Student: The target is a YqgF/RNase H-like domain-containing protein.

Target sequence: MIRVGIDCGVKTGFAVAEKGVLNRVETLTITKAMEEEKLLHAQDPDLVVRIEDARLRTWFGSADARQAKSGAGVREGVGSVKRDCSIWEQFCIEQGIKYELVHPAANMTKTKSDYFNRITGWIGRTSEHGRDAGMLVHGRLK

Starting minibinder: NIEAAFEYLMERLRDVTSEEEIERYQRLLIRLARRQPNPRKRAFMLRVIDEAIDQRFYMHRVEQANRRRQQ

A model of the two together, with the target as the first chain:
Amino acid sequence: MIRVGIDCGVKTGFAVAEKGVLNRVETLTITKAMEEEKLLHAQDPDLVVRIEDARLRTWFGSADARQAKSGAGVREGVGSVKRDCSIWEQFCIEQGIKYELVHPAANMTKTKSDYFNRITGWIGRTSEHGRDAGMLVHGRLK
Amino acid sequence: NIEAAFEYLMERLRDVTSEEEIERYQRLLIRLARRQPNPRKRAFMLRVIDEAIDQRFYMHRVEQANRRRQQ
């Protein structure tokens, strides 16, 4: 029912949809986004998080294999966005939150504000990170 | 190589404006993915295609509905 979109990064895109309709589109810090995610999960334990995962660009994106081998989920020398993606996955696992990893090519990103508002029905200003997160969950009923 | 061609076609898909072209890109992408010899990569590519094509059809239908309301 509730789906949360995460565009990983220090400035984290954070969006919430209910039945495919957006009700939150924001840019937050990582820690604030995680706090908000926990609150939503407490309200709806069946929610699903969709994480745009930059790590999947390598086409070897087995999340299970990476978690099993890394132990703590820490990887050195990887770009900061890829590190943030692994932290988000680890957070979801530790909290028992259902999640999906989304390949960046599968998501329409960098939409302009007026186009985003027209497609989604959103009223008001948005940031690019917020819009990218919104596109992960808008209209997704699966 | 297969991966470069895949990324190219995925980027071109963002610019298509008709259901016929979305369907054409879907067929091209699926055909390309089937040439991937590694079964894990092949399954992953097919999943990415499915999600991208579904999103593009959905957005196209929303755009069409919006134009009808304004006309």

Tutor: Every structure and outcome here is a computed prediction, and none comes from measurement.

Student: Would the binder with R14→M, V62→N and E63→R bind less well than the starting design?

Tutor: Yes, it is predicted to bind less well. Originally, binder R14 hydrogen-bonds to the backbone of target N107, while V62 and E63 rest against target I119 and Y115. The variant has no reliable pose, so its contacts are unknown, though methionine's side chain cannot donate arginine's hydrogen bond.

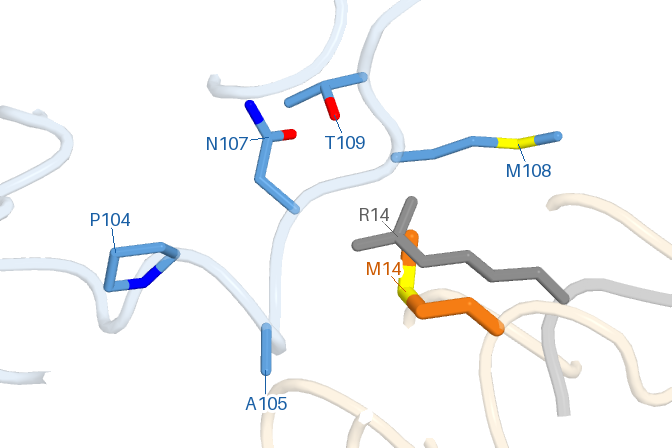
R14→M near target N107, M108 and T109, with the old side chain gray, the new one orange and target residues blue. Here and below, any dashes link polar atoms that lie close in one sampled model; the text counts only contacts that most of the models share.

Student: Are K41→I, E51→I and Y58→R bad news for binding?

Tutor: Yes, the prediction is worse. On the binder's third helix, K41 touches target W59, E51 forms a salt bridge with target R50, and Y58 hydrogen-bonds to target H138. The variant cannot be placed with confidence. Removing an acid and adding an arginine plausibly suits this basic region poorly.

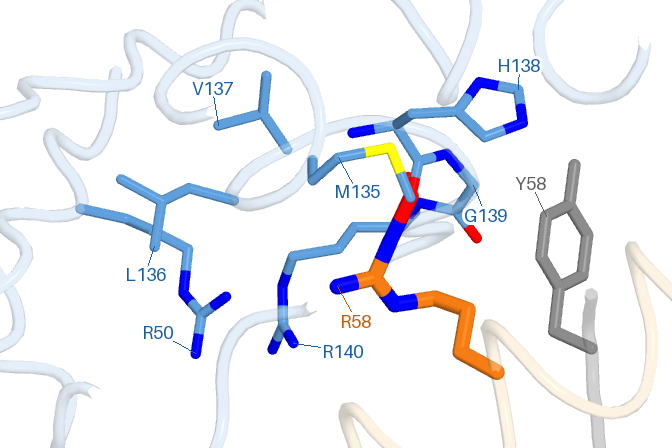
Y58→R beside target H138, G139 and R140.

Student: Are F6→G and Q55→T likely to strengthen binding?

Tutor: No, they are predicted to weaken it, and no dependable pose emerges. Binder Q55 hydrogen-bonds to target N107 and the backbones of M108 and M135, a span probably too long for threonine. Binder F6 has no steady contact, but glycine could destabilize the first helix.

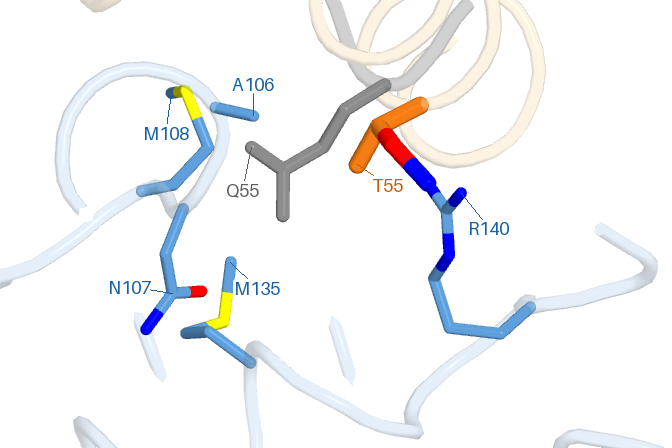
Q55→T among target N107, M108 and M135.

Student: With K41→V, F44→V and M45→I, would the binder hold on more firmly?

Tutor: No, less firmly in the model. Binder K41 and F44 normally lie against target W59, with F44 also reaching target L56 and H103, while binder M45 has no steady partner. The new pose is uncertain, but three beta-branched side chains may shorten the reach and strain the helix.

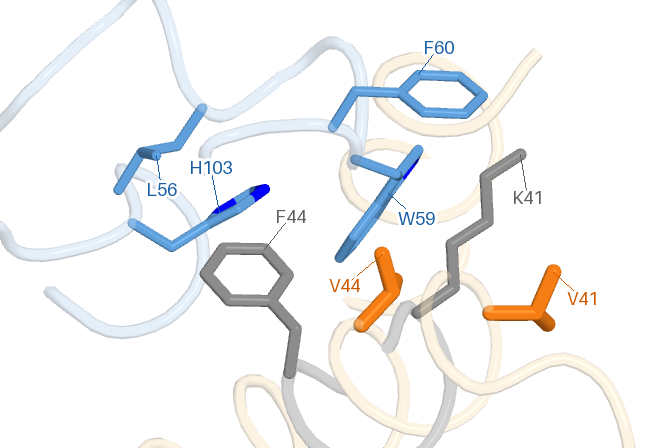
F44→V and K41→V, overlaid on the earlier design's pose, with target L56, W59, F60 and H103.

Student: Is binding lost with F44→L and M59→I?

Tutor: No, predicted binding improves greatly, and this becomes the running best. Binder L44 keeps target W59 and H103 and exchanges L56 for F60. Binder I59 keeps target M108 and exchanges Y115 and M135 for I119. Branched aliphatic side chains may fit these hydrophobic patches better, although the step separates neither mutation's contribution.

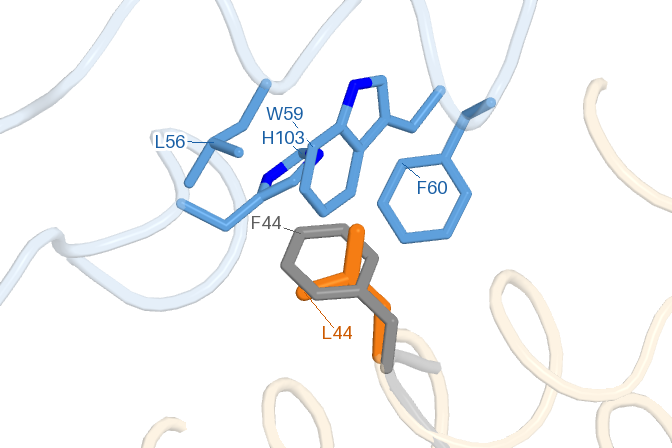
F44→L beside target L56, W59, F60 and H103.

Student: Would the E3→D, V48→I and H60→D variant bind less well than the running best?

Tutor: Yes, less well by prediction. Shortening binder residue 3 removes its contact with target F60. Binder I48 also loses F60, while keeping target H103, A105 and A106. Binder position 60 has no steady partner either way, so reduced coverage of the target's phenylalanine is a possible cause.

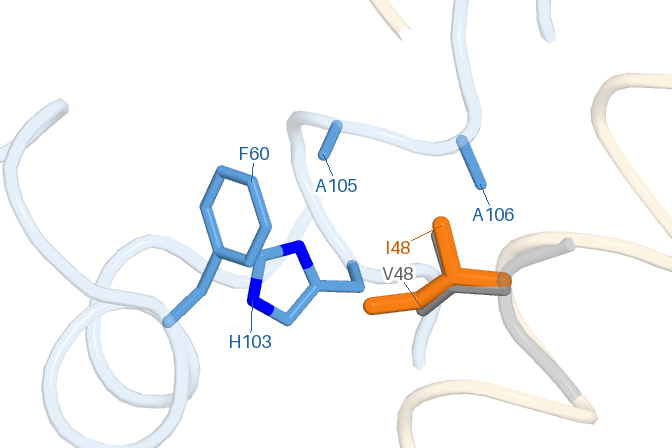
V48→I with target F60, H103, A105 and A106.

Student: Are R35→A, E51→D and N66→Q bad news for binding?

Tutor: No, they are predicted to be good news, and all three carry forward. Binder D51 keeps the salt bridge to target R50, adds another to R140 and touches A106. The shorter acid seems well placed between the arginines. Binder Q66 retains a hydrogen bond to the backbone of target R118 and adds packing there. Position 35, on the binder's second helix, makes no steady contact before or after.

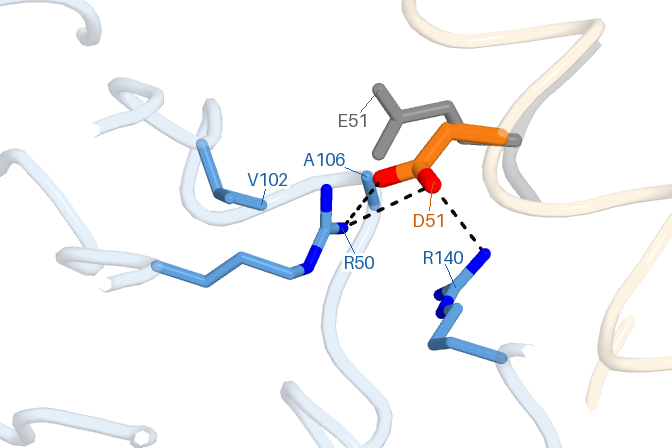
E51→D with target R50, A106 and R140.

Student: If R40→E and D51→E were the only differences from the running best, would binding remain the same?

Tutor: No, it is expected to decrease. Binder residue 40 loses its contact with target F60, and E51 gives up target A106 and the R140 salt bridge. This supports a preference for aspartate at 51, though the charge reversal at 40 may also matter.

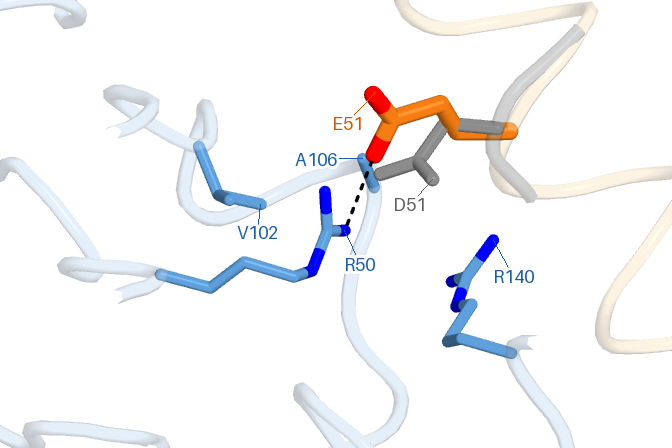
D51→E with target R50, A106 and R140.

Student: Would the R14→Y and M45→I variant bind less well?

Tutor: Yes, far less well in the prediction. Binder residue 14 trades its hydrogen bond to the backbone of target T109 for bonds to the A106 and M108 backbones, and residue 45 moves from target W59 to F60. The pose shifts, taking binder E3 and K41 off W59. The new bonds apparently fail to compensate for the rearrangement.

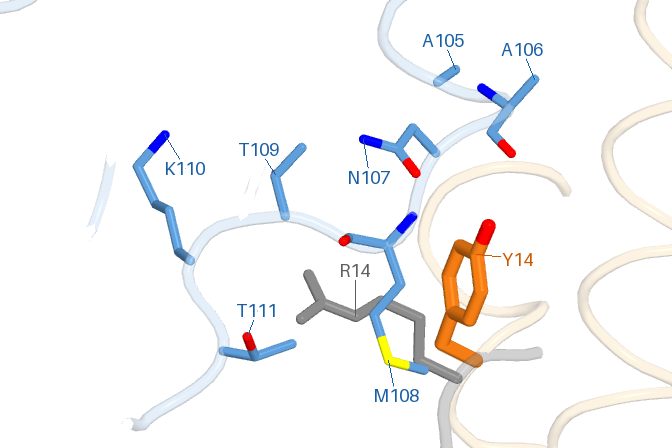
R14→Y near target A106, N107, M108 and T109.

Student: Do E3→Y and E63→Q spell trouble for binding?

Tutor: Yes, computed binding weakens. Binder Y3 touches target W59 just as glutamate does. Binder Q63 moves to target I119, giving up the hydrogen bond and packing with Y115. A carboxylate may be the better partner for that tyrosine's hydroxyl, though binder I59 also loses target M108.

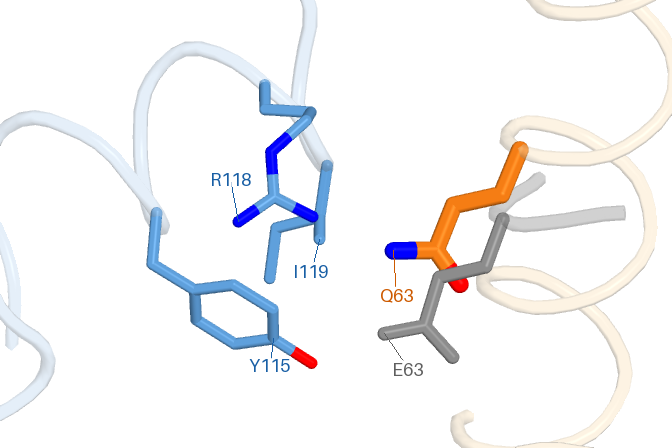
E63→Q beside target Y115, R118 and I119.

Student: Are M10→L and M45→L likely to strengthen binding?

Tutor: No, the model suggests they weaken it. Both leucines keep the methionines' partners, target A105 and W59 respectively. Other contacts come and go, including a lost one between binder K41 and target W59, but they offer no clear explanation.

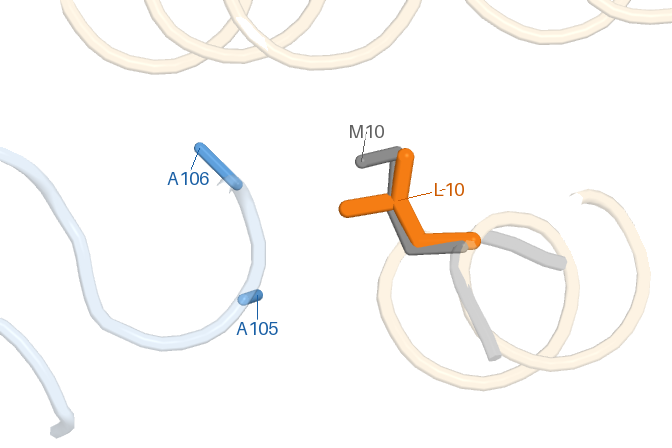
M10→L beside target A105 and A106.

Student: With F6→S, L44→F and R47→M, would the binder grip more firmly?

Tutor: No, its predicted grip is much weaker. Binder F44 regains target L56 but leaves F60, and binder V48 loses target A105 and A106. Binder S6 still touches target W59, while residue 47 loses a glancing contact with F60. This fits a preference for leucine at 44 without isolating it.

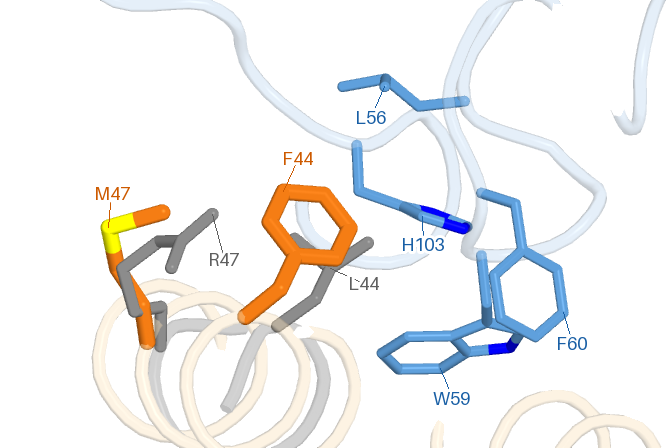
L44→F and R47→M with target L56, W59, F60 and H103.

Student: Is binding lost with E7→F, M10→L and Y58→I?

Tutor: No, predicted binding rises, making this the running best. The pose shifts, and binder residue 7 leaves target W59 to nestle against F60, A63, D64, H103 and A105, a surface that plausibly suits a broad nonpolar ring. Binder I58 keeps target H138 and G139 and adds R140. Binder L10 only grazes target A105, so it may be a passenger.

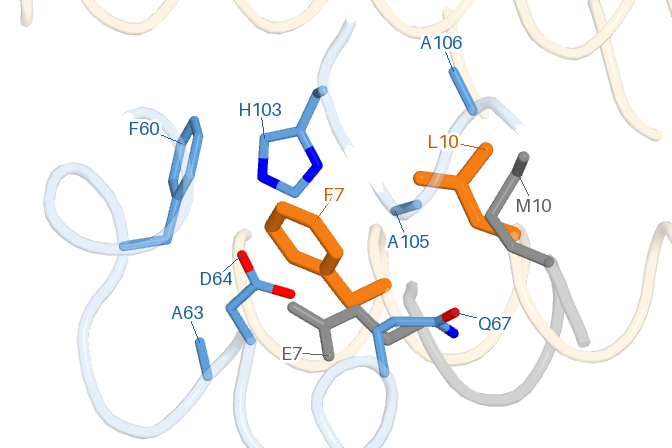
E7→F and M10→L with target F60, A63, D64, H103 and A105.

Student: If only F7→W and V62→D were added, would binding stay the same?

Tutor: No, it is predicted to fall. Binder W7 keeps target F60, H103 and A105 but loses A63 and D64, so the larger ring may fit less snugly. Binder D62 gains a hydrogen bond to target H138, yet places a charge against nonpolar I119, which could be costly.

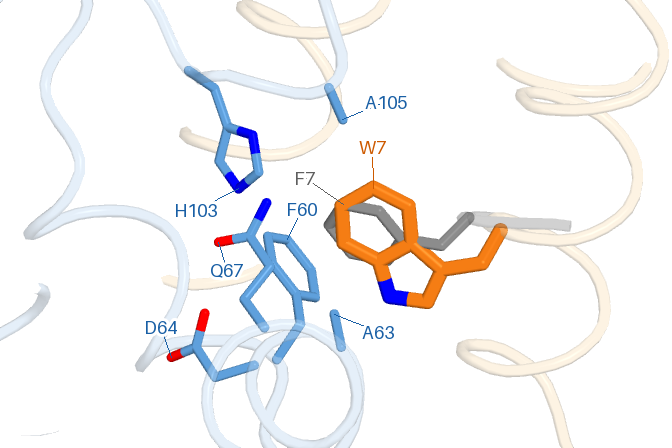
F7→W among target F60, A63, D64 and H103.

Student: Would the E3→D and Y8→G variant bind less well than the running best?

Tutor: No, about as well by prediction, and the running best stays. Binder D3 still touches target F60 in this pose, and G8 loses only a faint contact with target R66. Binder K41 also loses its hydrogen bond to the backbone of target W59, apparently at little net cost.

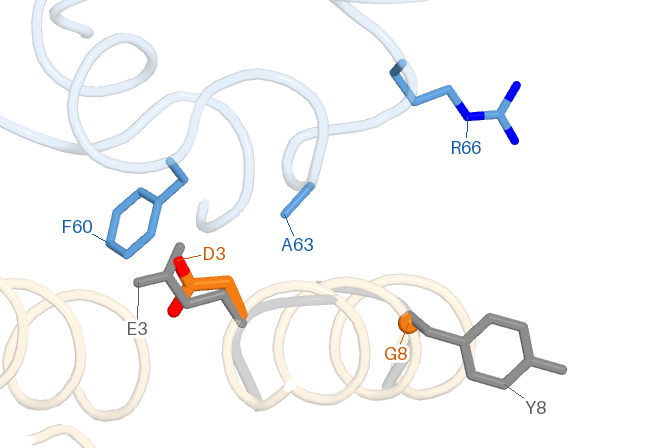
E3→D and Y8→G near target F60, A63 and R66.

Student: Are E3→D, D54→E and Q55→P bad news for binding?

Tutor: Yes, very bad news in the model. Binder P55 loses glutamine's hydrogen bonds to target N107, M108 and M135 and merely brushes R140. Proline also lacks the backbone NH that a helix relies on, making it the likeliest cause. Binder D3 keeps target F60, and E54 loses only a marginal contact with target R140.

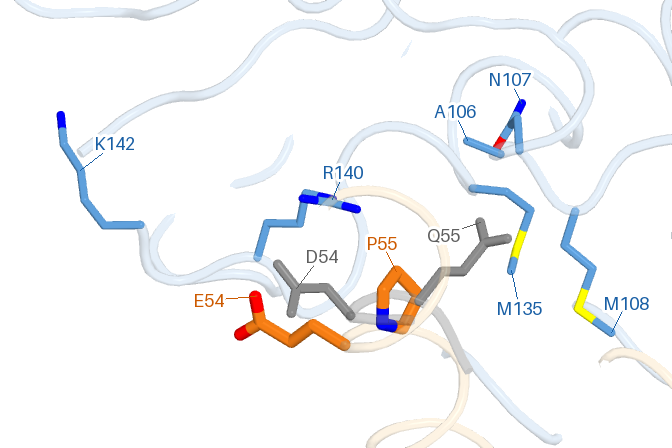
Q55→P and D54→E with target N107, M108, M135 and R140.

Student: Are E3→D, I58→N and E63→I likely to strengthen binding?

Tutor: No, they are expected to weaken it sharply. Binder N58 hydrogen-bonds to the backbone of target G139 but stops packing against H138 and R140. Binder I63 cannot hydrogen-bond to target Y115 and only skims it and I119. With D3 still on target F60, the polarity changes at 58 and 63 are the main suspects.

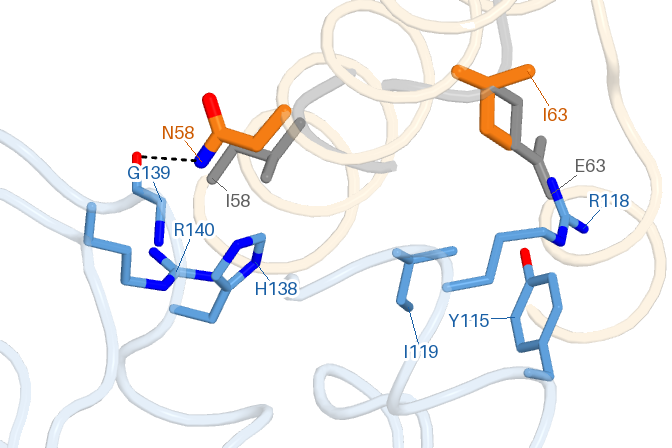
I58→N and E63→I with target Y115, I119, H138, G139 and R140.

Student: With F7→E, D54→Q and I58→Y, would the binder hold on more firmly?

Tutor: No, less firmly according to the prediction. Binder E7 returns to target W59, abandoning the ring's broad patch, and Y58 loses packing against target R140. Binder Q54 gains a hydrogen bond to R140, apparently too little to compensate. This suggests that F7, I58 or both underlie the earlier gain.

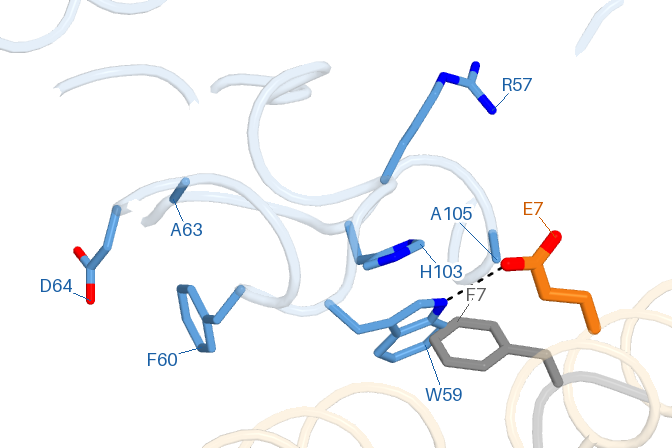
F7→E with target W59, F60, A63, D64 and H103.

Student: Is binding lost with A52→L and I58→H?

Tutor: Yes, modelled binding declines steeply. Binder H58 hydrogen-bonds to target H138 but loses R140. Binder L52 touches target A106 as alanine does, and its bulk may push the helix away, since binder K41 loses packing against target W59 and F60, and L44 leaves target L56.

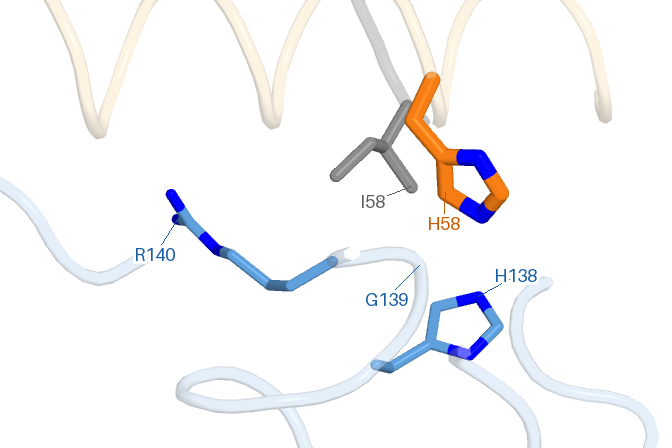
I58→H beside target H138, G139 and R140.

Student: Which design is best overall?

Tutor: The one carrying E7→F, M10→L, R35→A, F44→L, E51→D, Y58→I, M59→I and N66→Q. It is predicted to bind far better than the start, with a confidently modelled interface.

Final sequence: NIEAAFFYLLERLRDVTSEEEIERYQRLLIRLARAQPNPRKRALMLRVIDDAIDQRFIIHRVEQAQRRRQQ

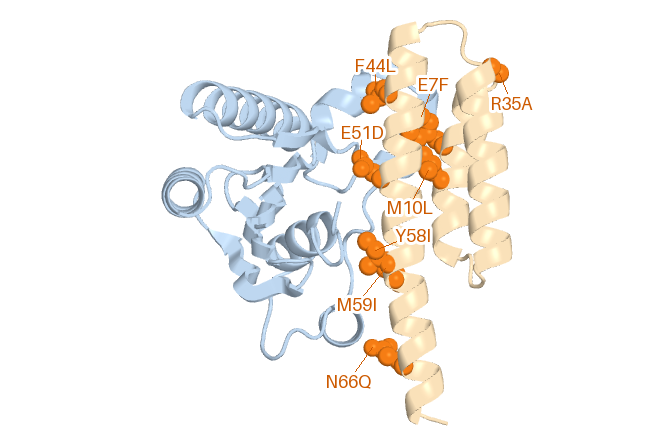
The final complex, with the target pale blue, the binder pale orange and side chains that differ from the start as orange spheres.

Student: What does this target want from a binder?

Tutor: The predictions favor a long helix with nonpolar contacts on either side of a polar center, supported by the first helix. Because the mutations come in groups, individual preferences are inferences.

At one end, they favor phenylalanine at binder position 7, against target F60, A63 and H103, and leucine at 44, against target L56, W59 and F60. In the center, they favor aspartate at 51 between target R50 and R140, a small residue at 52 against target A106, and glutamine at 55 to reach target N107 and the backbones of M108 and M135. Farther along, they favor isoleucine at 58 on the target's H138 to R140 loop, and branched nonpolar residues at 59 and 62 around target I119. Glutamate at 63 and glutamine at 66 supply hydrogen bonds to target Y115 and R118.

The predictions disfavor variants with proline or threonine at binder position 55, extra bulk at 7, 44 or 52, polar replacements at 58 or 62, or no acid at 51 or 63. Variants that gain a hydrogen bond while giving up packing repeatedly fare worse.